# Fitting a helical minibinder to a CheX-like protein

How can a small protein cover exposed leucines while also satisfying the carboxylates and amides beside them? That was the problem posed by a site on a chemotaxis phosphatase CheX-like domain-containing protein from Pseudomonadota. All structures and binding outcomes here were computed, and none was measured in an assay.

Target sequence: MSDLNETEIKVFIDAVTNYFNQLTQETAQVRGAFLDDNSGTVPVYDYSGQISISGQFRGTITVSAPRAMIRHLLLALNESDQSDANLRDTVGELANTLAGNARKHFGGDMEISVPKTAAGAISNSGSRKRPYVIMVSWKTYSASLVVDIERLD

Starting binder sequence: SEEKLRQIQILYFYFIMVVNSNSDNYNRVAEKSKKNPSKQLEEDLEYYLAKIEKATEHFESRLKEVLSQ

Co-folded model of the target and the binder:
Amino acid sequence: MSDLNETEIKVFIDAVTNYFNQLTQETAQVRGAFLDDNSGTVPVYDYSGQISISGQFRGTITVSAPRAMIRHLLLALNESDQSDANLRDTVGELANTLAGNARKHFGGDMEISVPKTAAGAISNSGSRKRPYVIMVSWKTYSASLVVDIERLD
Amino acid sequence: SEEKLRQIQILYFYFIMVVNSNSDNYNRVAEKSKKNPSKQLEEDLEYYLAKIEKATEHFESRLKEVLSQ
């Protein structure tokens, strides 16, 4: 059982930066990528979206973003529905897109779930690996992408 | 007008991105469900289909609004 290597993590970095560029013509920047050492440094923002990973992999992909960031994204897309439900749906769709891009790269050995969304953190129980934390900026906003995936066998 | 056309292009592009993503997931899970049916897989199919239907209804509604302006 092994963690994803740096080349595999780059798949997620590219997916998130391309997401904002494709939708808004403003590329997101990655401000840092590191392994979480359980020091409590991973930010959790206003909304989170999580995809469960299974198959020959196990774990989760979690996106967390501020309300203002999601609202601005929707405005850039000419979307008028600024309700809490739509903001949560948007974070879920972002997580879903990242997971789908990952699956295209890793192949059918990686299975992905439908997204789970919440205001604030999404509870995760059980033992923790040292997940990769990717800090993302778009315009003046910061978001986090937590890649907590291991390859089985 | 040029502005109306631009608004429609933005709406259409986002709509297509949402539909394509959820359609890809629907087709993947549908193939999996053919081989190994389960309640969970049926719920997942319903989720993806609902997202496609919502996106389609939203696009049609917004398009009518823009065209009526």
């Amino acid at each position: 059982m092994s963690d994803l290597n740096e080349t595999e993590i780059k798949v997620f970095i590219d997916a998130v930066t391309n997401y904002f560029n494709q939708l808004t013509q403003e590329t997101a920047q990655v401000r840092g990528a590191f392994l979480d050492d359980n020091s409590g440094t991973v930010p959790v923002y206003d909304y989170s979206g999580q995809i469960s990973i299974s198959g020959q992999f196990r774990g989760t992909i979690t996106v967390s973003a501020p309300r203002a960031m999601i609202r601005h994204l929707l405005l850039a897309l000419n979307e008028s529905d600024q309700s809490d439900a739509n903001l949560r749906d948007t974070v879920g769709e972002l997580a879903n897109t990242l997971a789908g891009n990952a699956r295209k790269h890793f192949g059918g050995d990686m299975e992905i779930s439908v997204p789970k969304t919440a205001a604030g953190a999404i509870s995760n129980s059980g033992s923790r690996k040292r997940p990769y934390v990717i800090m993302v900026s778009w315009k003046t906003y910061s978001a986090s992408l937590v890649v907590d995936i291991e390859r089985l066998d | 007008s040029e502005e109306k056309l631009r608004q429609i292009q933005i709406l259409y592009f986002y709509f297509i991105m949402v539909v394509n993503s959820n359609s890809d997931n629907y087709n993947r899970v549908a193939e999996k469900s053919k081989k190994n049916p389960s309640k969970q897989l049926e719920e997942d199919l319903e989720y993806y289909l609902a997202k496609i239907e919502k996106a389609t209804e939203h696009f049609e509604s917004r398009l009518k609004e823009v065209l009526s302006q």

The 69-residue binder met the site with two helices. Each variant was built on the best design so far, called the template, and its replacements were kept only if predicted binding improved.

## Polar contacts along both helices

With Phe13Asn, Ser21Thr and Arg62Lys, the predicted hold on the target was firmer than the starting design's. Asn13 traded ring packing for a hydrogen bond to the backbone of target Gln22, Thr21 settled against target Asn96, and Lys62 kept a backbone hydrogen bond to target Asn78. No replacement could be credited alone, and all three entered the template.

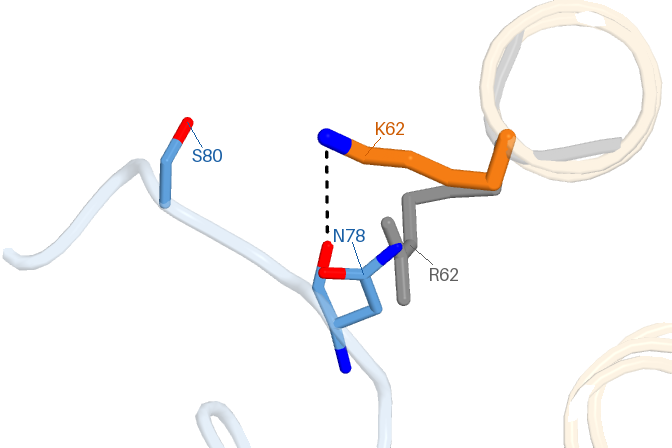
Arg62Lys near target Asn78 and Ser80, with the old side chain in gray overlaid on the new pose, the new one in orange and target residues in blue. Each close-up shows one of several predicted models, with close polar atoms joined by dashes; the discussion ignores those that don't recur across predictions.

The variant carrying Tyr48Phe and Lys54Gln was predicted to underperform the template. Phe48 still rested on target Val114, but Gln54 gave up a salt bridge to target Asp89 and a hydrogen bond to target Asn86. The lost charge pairing seemed the likelier cause.

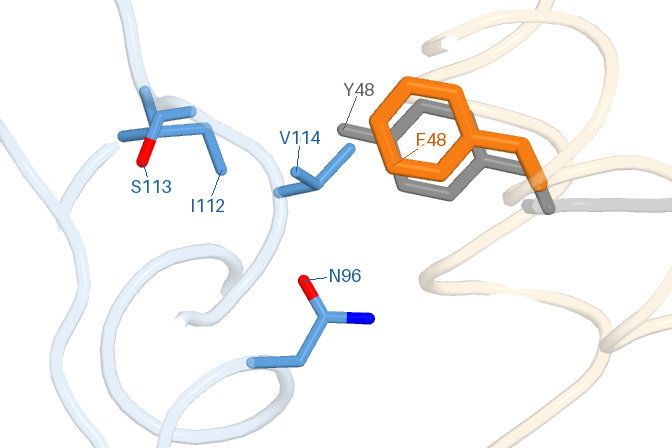
Tyr48Phe beside target Asn96, Ile112, Ser113 and Val114.

The computed affinity with Tyr14Phe and Arg28His roughly equalled the template's. Phe14 covered target Leu23 and Leu77 as tyrosine had. His28 hydrogen-bonded to target Arg103 and Glu111, giving up the salt bridge to the glutamate but perhaps easing repulsion from the arginine.

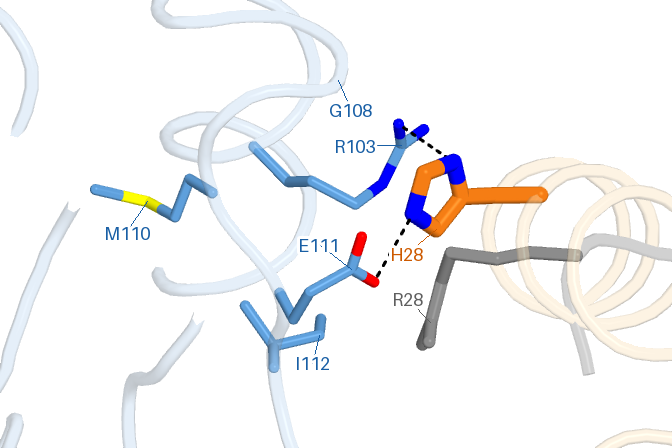
Arg28His among target Arg103, Glu111 and Ile112.

## The leucine patch and its surroundings

Judged against the template, the modelled hold of the Ile10Phe and Tyr14Phe variant was neither firmer nor looser. Phe10 reached target Leu23 and Thr24, where isoleucine had only grazed the surface, and Phe14 retained its leucine contacts. The added bulk brought no evident benefit.

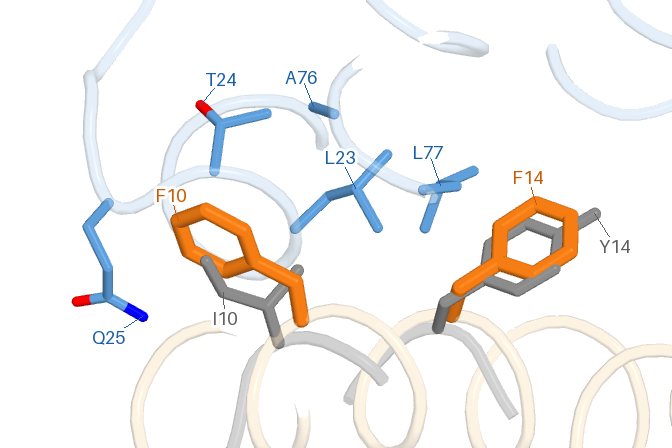
Ile10Phe and Tyr14Phe facing target Leu23, Thr24, Ala76 and Leu77.

A binder bearing Met17Ser, Asp24Trp and Asn25Val fell short of the template in predicted binding. Met17 had lain across target Tyr19, Gln22, Leu23 and Thr97, a surface serine scarcely reached, and Val25 lost the hydrogen bond to target Asn96. New packing by Trp24 on target Arg103 and Val25 on target Ile112 apparently did not compensate.

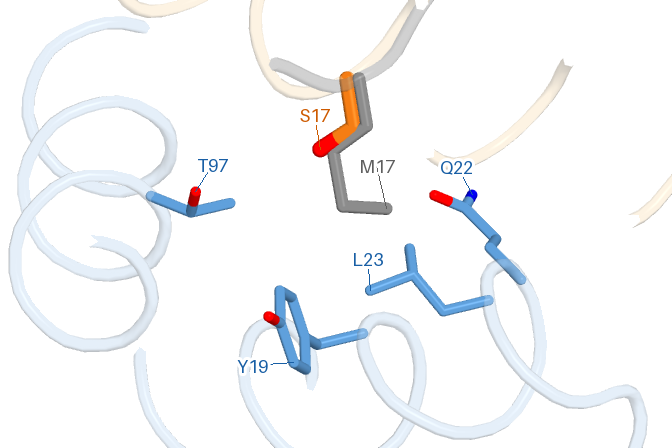
Met17Ser opposite target Tyr19, Gln22, Leu23 and Thr97.

The affinity expected from Tyr14Met, Lys32Leu and Glu65Asp trailed the template's. Met14 touched target Leu77 but no longer Leu23, and binder Asn13 lost its hydrogen bond. Since the other replaced residues had made only marginal contact, removal of the broad aromatic ring was a plausible cause.

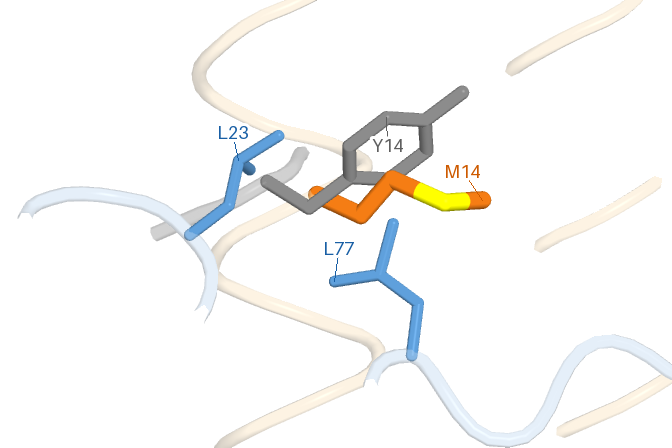
Tyr14Met beside target Leu23 and Leu77.

## The charged flanks and the second helix

Arg28Phe with His58Gln left the predicted hold about as firm as the template's. Phe28 lay against target Arg103, Gly108 and Glu111, while Gln58 hydrogen-bonded to target Glu79 instead of the Leu77 backbone. A new salt bridge from binder Asp24 to target Lys104 may have helped offset the one lost with arginine.

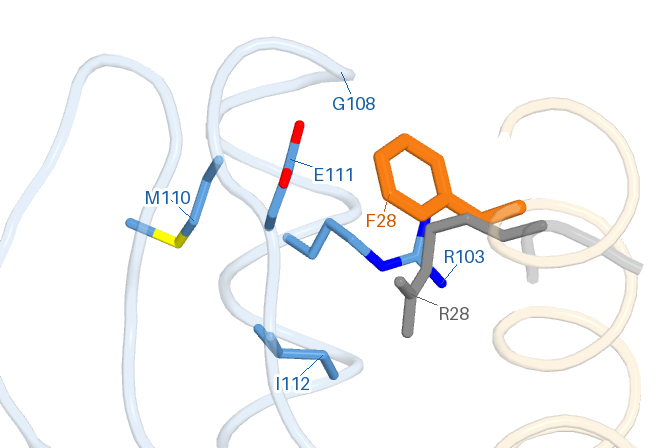
Arg28Phe near target Arg103, Gly108 and Glu111.

The variant carrying Lys51Arg and Ser61Thr outperformed the template in computed binding. Lysine had paired only with target Asp89, whereas arginine's broad guanidinium group bridged to target Glu93 as well. Binder Leu11 also gained contact with target Leu77. Thr61 had no lasting contact, making Arg51 the likelier contributor, and both replacements were carried forward.

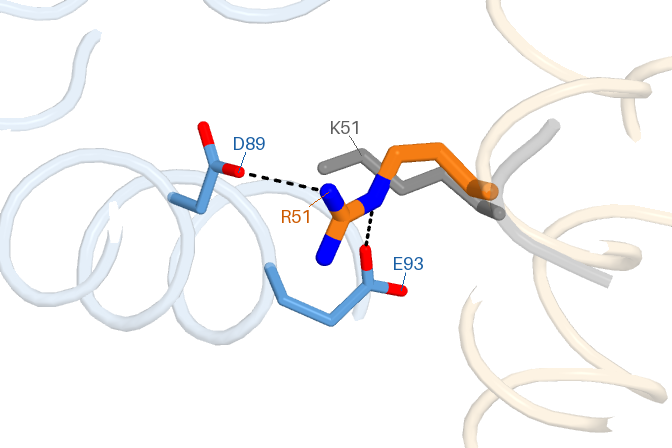
Lys51Arg with target Asp89 and Glu93.

The predicted affinity conferred by Leu5Glu and His58Phe exceeded that of the updated template. Glu5 made no stable contact. Phe58 surrendered a hydrogen bond but packed against target Leu77 and Glu79, while binder Lys62 gained a salt bridge to that glutamate. A nonpolar ring probably suited this edge of the leucine patch, and both replacements joined the template.

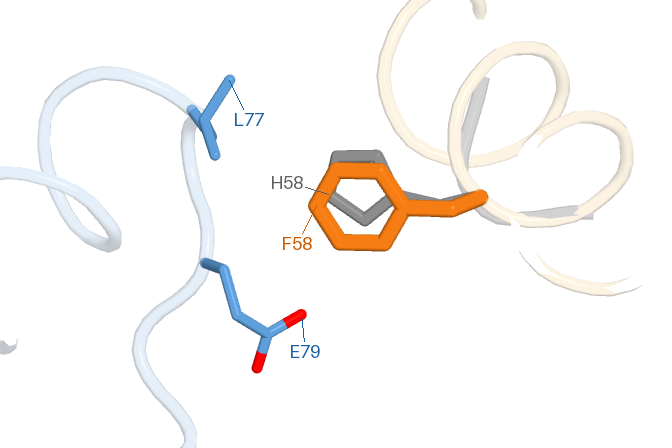
His58Phe beside target Leu77 and Glu79.

With Leu11Glu and Arg51Lys, the modelled hold was far looser than the template's. Glu11 largely let go of target Leu77, and Lys51 reached target Asp89 but not Glu93. Binder Phe58 also slipped off that leucine, so losses in both nonpolar packing and charge pairing probably contributed.

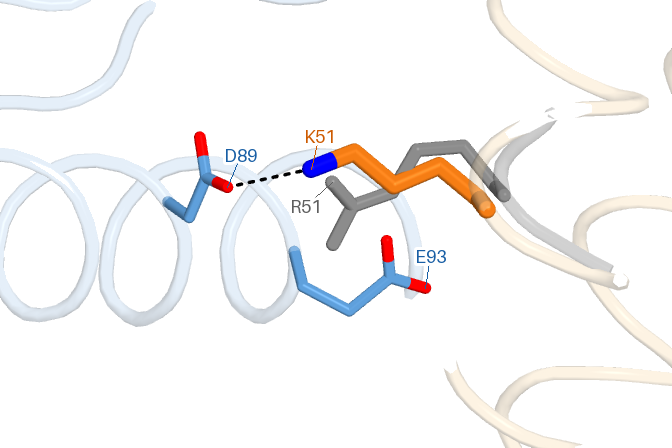
Arg51Lys with target Asp89 and Glu93.

## The middle of the first helix

The Tyr14Leu and Met17Leu variant was predicted to bind less well than the template. Leu14 still met target Leu23 and Leu77, but Leu17 did not reach target Thr97. Both side chains were hydrophobic, which suggested that shape and reach also mattered here.

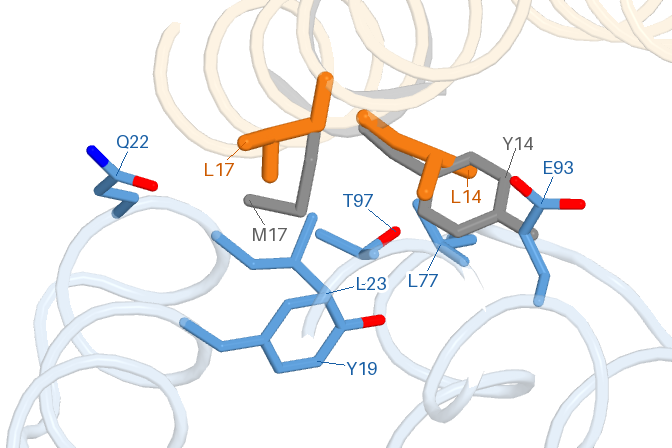
Met17Leu and Tyr14Leu facing target Tyr19, Leu23, Leu77 and Thr97.

The computed affinity with Asn22His and Asp24Thr fell below the template's. Binder Asn22 had hydrogen-bonded to target Glu93 and Asn96, but histidine kept only the bond to the glutamate. Binder Asn25 also lost its bond to target Asn96, and Thr24 made no lasting contact. Disruption of this amide network was the likely cost.

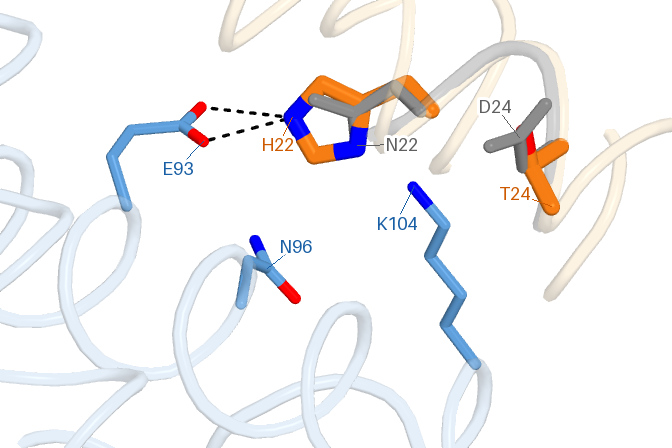
Asn22His and Asp24Thr near target Glu93, Asn96 and Lys104.

## The target's Asn78 loop and the adjoining patch

Judged against the template, the Asn25Thr and Lys62Glu variant had a much looser predicted hold. Thr25 exchanged the hydrogen bond to target Asn96 for packing on target Ile112. Glu62 hydrogen-bonded to target Asn78, but put a negative charge where lysine had paired with target Glu79, plausibly turning attraction into repulsion.

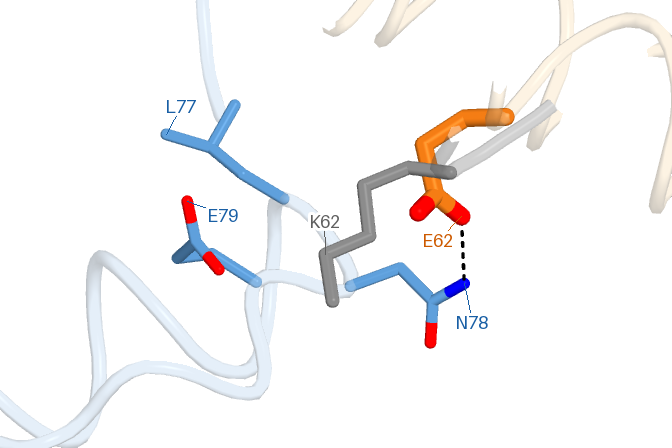
Lys62Glu beside target Leu77, Asn78 and Glu79.

A binder carrying Gln9Arg, Asn22Phe and Lys62Arg greatly underperformed the template in modelled binding. Arg9 remained peripheral, and Arg62 preserved most of lysine's contacts. Phe22 lay against target Glu93 and Asn96 without hydrogen-bonding to them, and covering those polar groups may have been costly. Binder residues 10, 11 and 13 also lost packing.

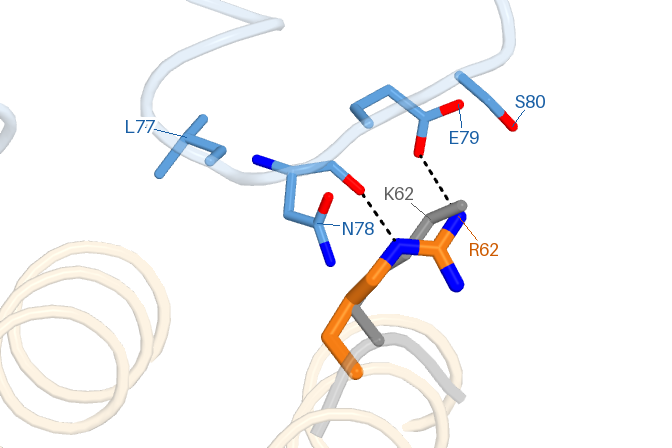
Lys62Arg near target Leu77, Asn78, Glu79 and Ser80.

The affinity predicted for Ile10Met, Leu11Trp and Lys62Gly lagged far behind the template's. Met10 kept target Ala76 but lost Leu23, and Trp11 exchanged packing on target Leu77 for a bond to its backbone and contact with target Asn78. Glycine abandoned all of lysine's loop contacts, probably a substantial part of the loss.

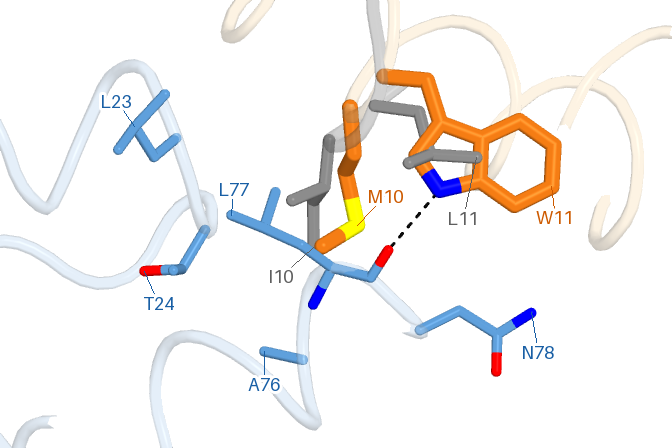
Ile10Met and Leu11Trp facing target Leu23, Ala76, Leu77 and Asn78.

With Asn13Phe, Glu57Arg and Lys62Arg, the computed hold was far weaker than the template's. Phe13 lost the backbone hydrogen bond and merely brushed target Gln22. Arg57 found no steady partner, and Arg62 kept the salt bridge to target Glu79. Packing by binder Ile10, Leu11 and Val66 diminished too, although the contacts did not clearly explain so large a drop.

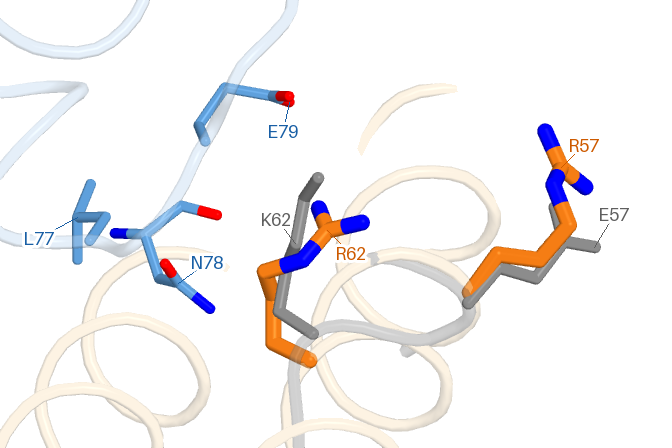
Lys62Arg and Glu57Arg with target Leu77, Asn78 and Glu79.

The variant bearing Asn13Phe, Met17Gln and Phe58His was predicted to underperform the template. Phe13 packed on target Tyr19, Gln22 and Leu23 but lacked the hydrogen bond, while Gln17 retained only target Tyr19. His58 stayed on target Leu77, yet both it and binder Lys62 lost target Glu79. Any of these changes could have contributed.

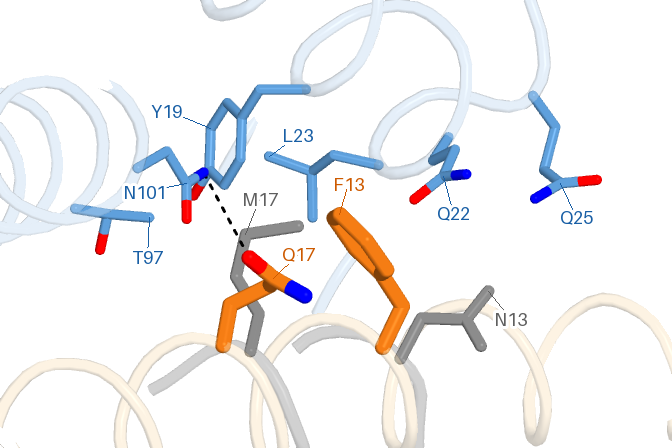
Met17Gln and Asn13Phe near target Tyr19, Gln22, Leu23 and Thr97.

## The interface as a whole

The best design was the template completed by Leu5Glu and His58Phe, which also carried Phe13Asn, Ser21Thr, Lys51Arg, Ser61Thr and Arg62Lys. It was predicted to bind far better than the starting design, and its interface was modelled with confidence.

Final binder sequence: SEEKERQIQILYNYFIMVVNTNSDNYNRVAEKSKKNPSKQLEEDLEYYLARIEKATEFFETKLKEVLSQ

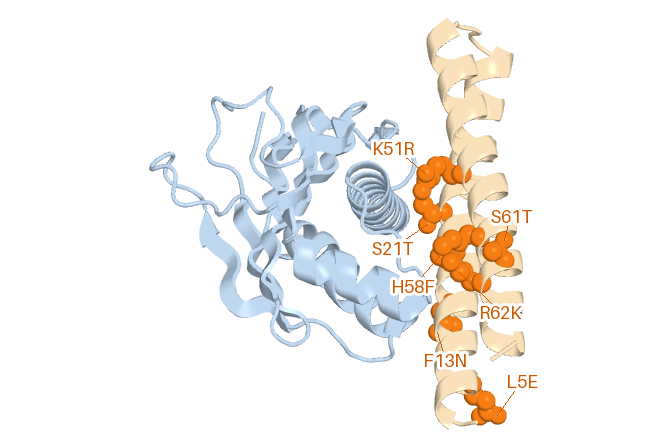
The final complex, with the target in pale blue, the binder in pale orange and side chains that differ from the start as orange spheres.

The predictions favored nonpolar cover around target Leu23 and Leu77, supplied by binder Ile10, Leu11, an aromatic ring at 14, the long, flexible Met17 and Phe58. Beside this patch they favored small amides, with binder Asn13 bonding to the backbone of target Gln22, and binder Asn22 and Asn25 engaging target Asn96. The target's acids were best met by positive charges: binder Arg51 at target Asp89 and Glu93, Lys54 at target Asp89, and Lys62 at target Glu79. Binder position 28 was more permissive, accepting histidine or phenylalanine.

The changes to avoid in the binder, by these predictions, were replacing Met17, removing the ring at 14, putting rings in place of Asn13 or Asn22, losing the amide at 25, adding charge or bulk at 11, and removing the positive charge at 54 or 62. Because every variant combined replacements, each of these preferences remained an inference about an individual side chain.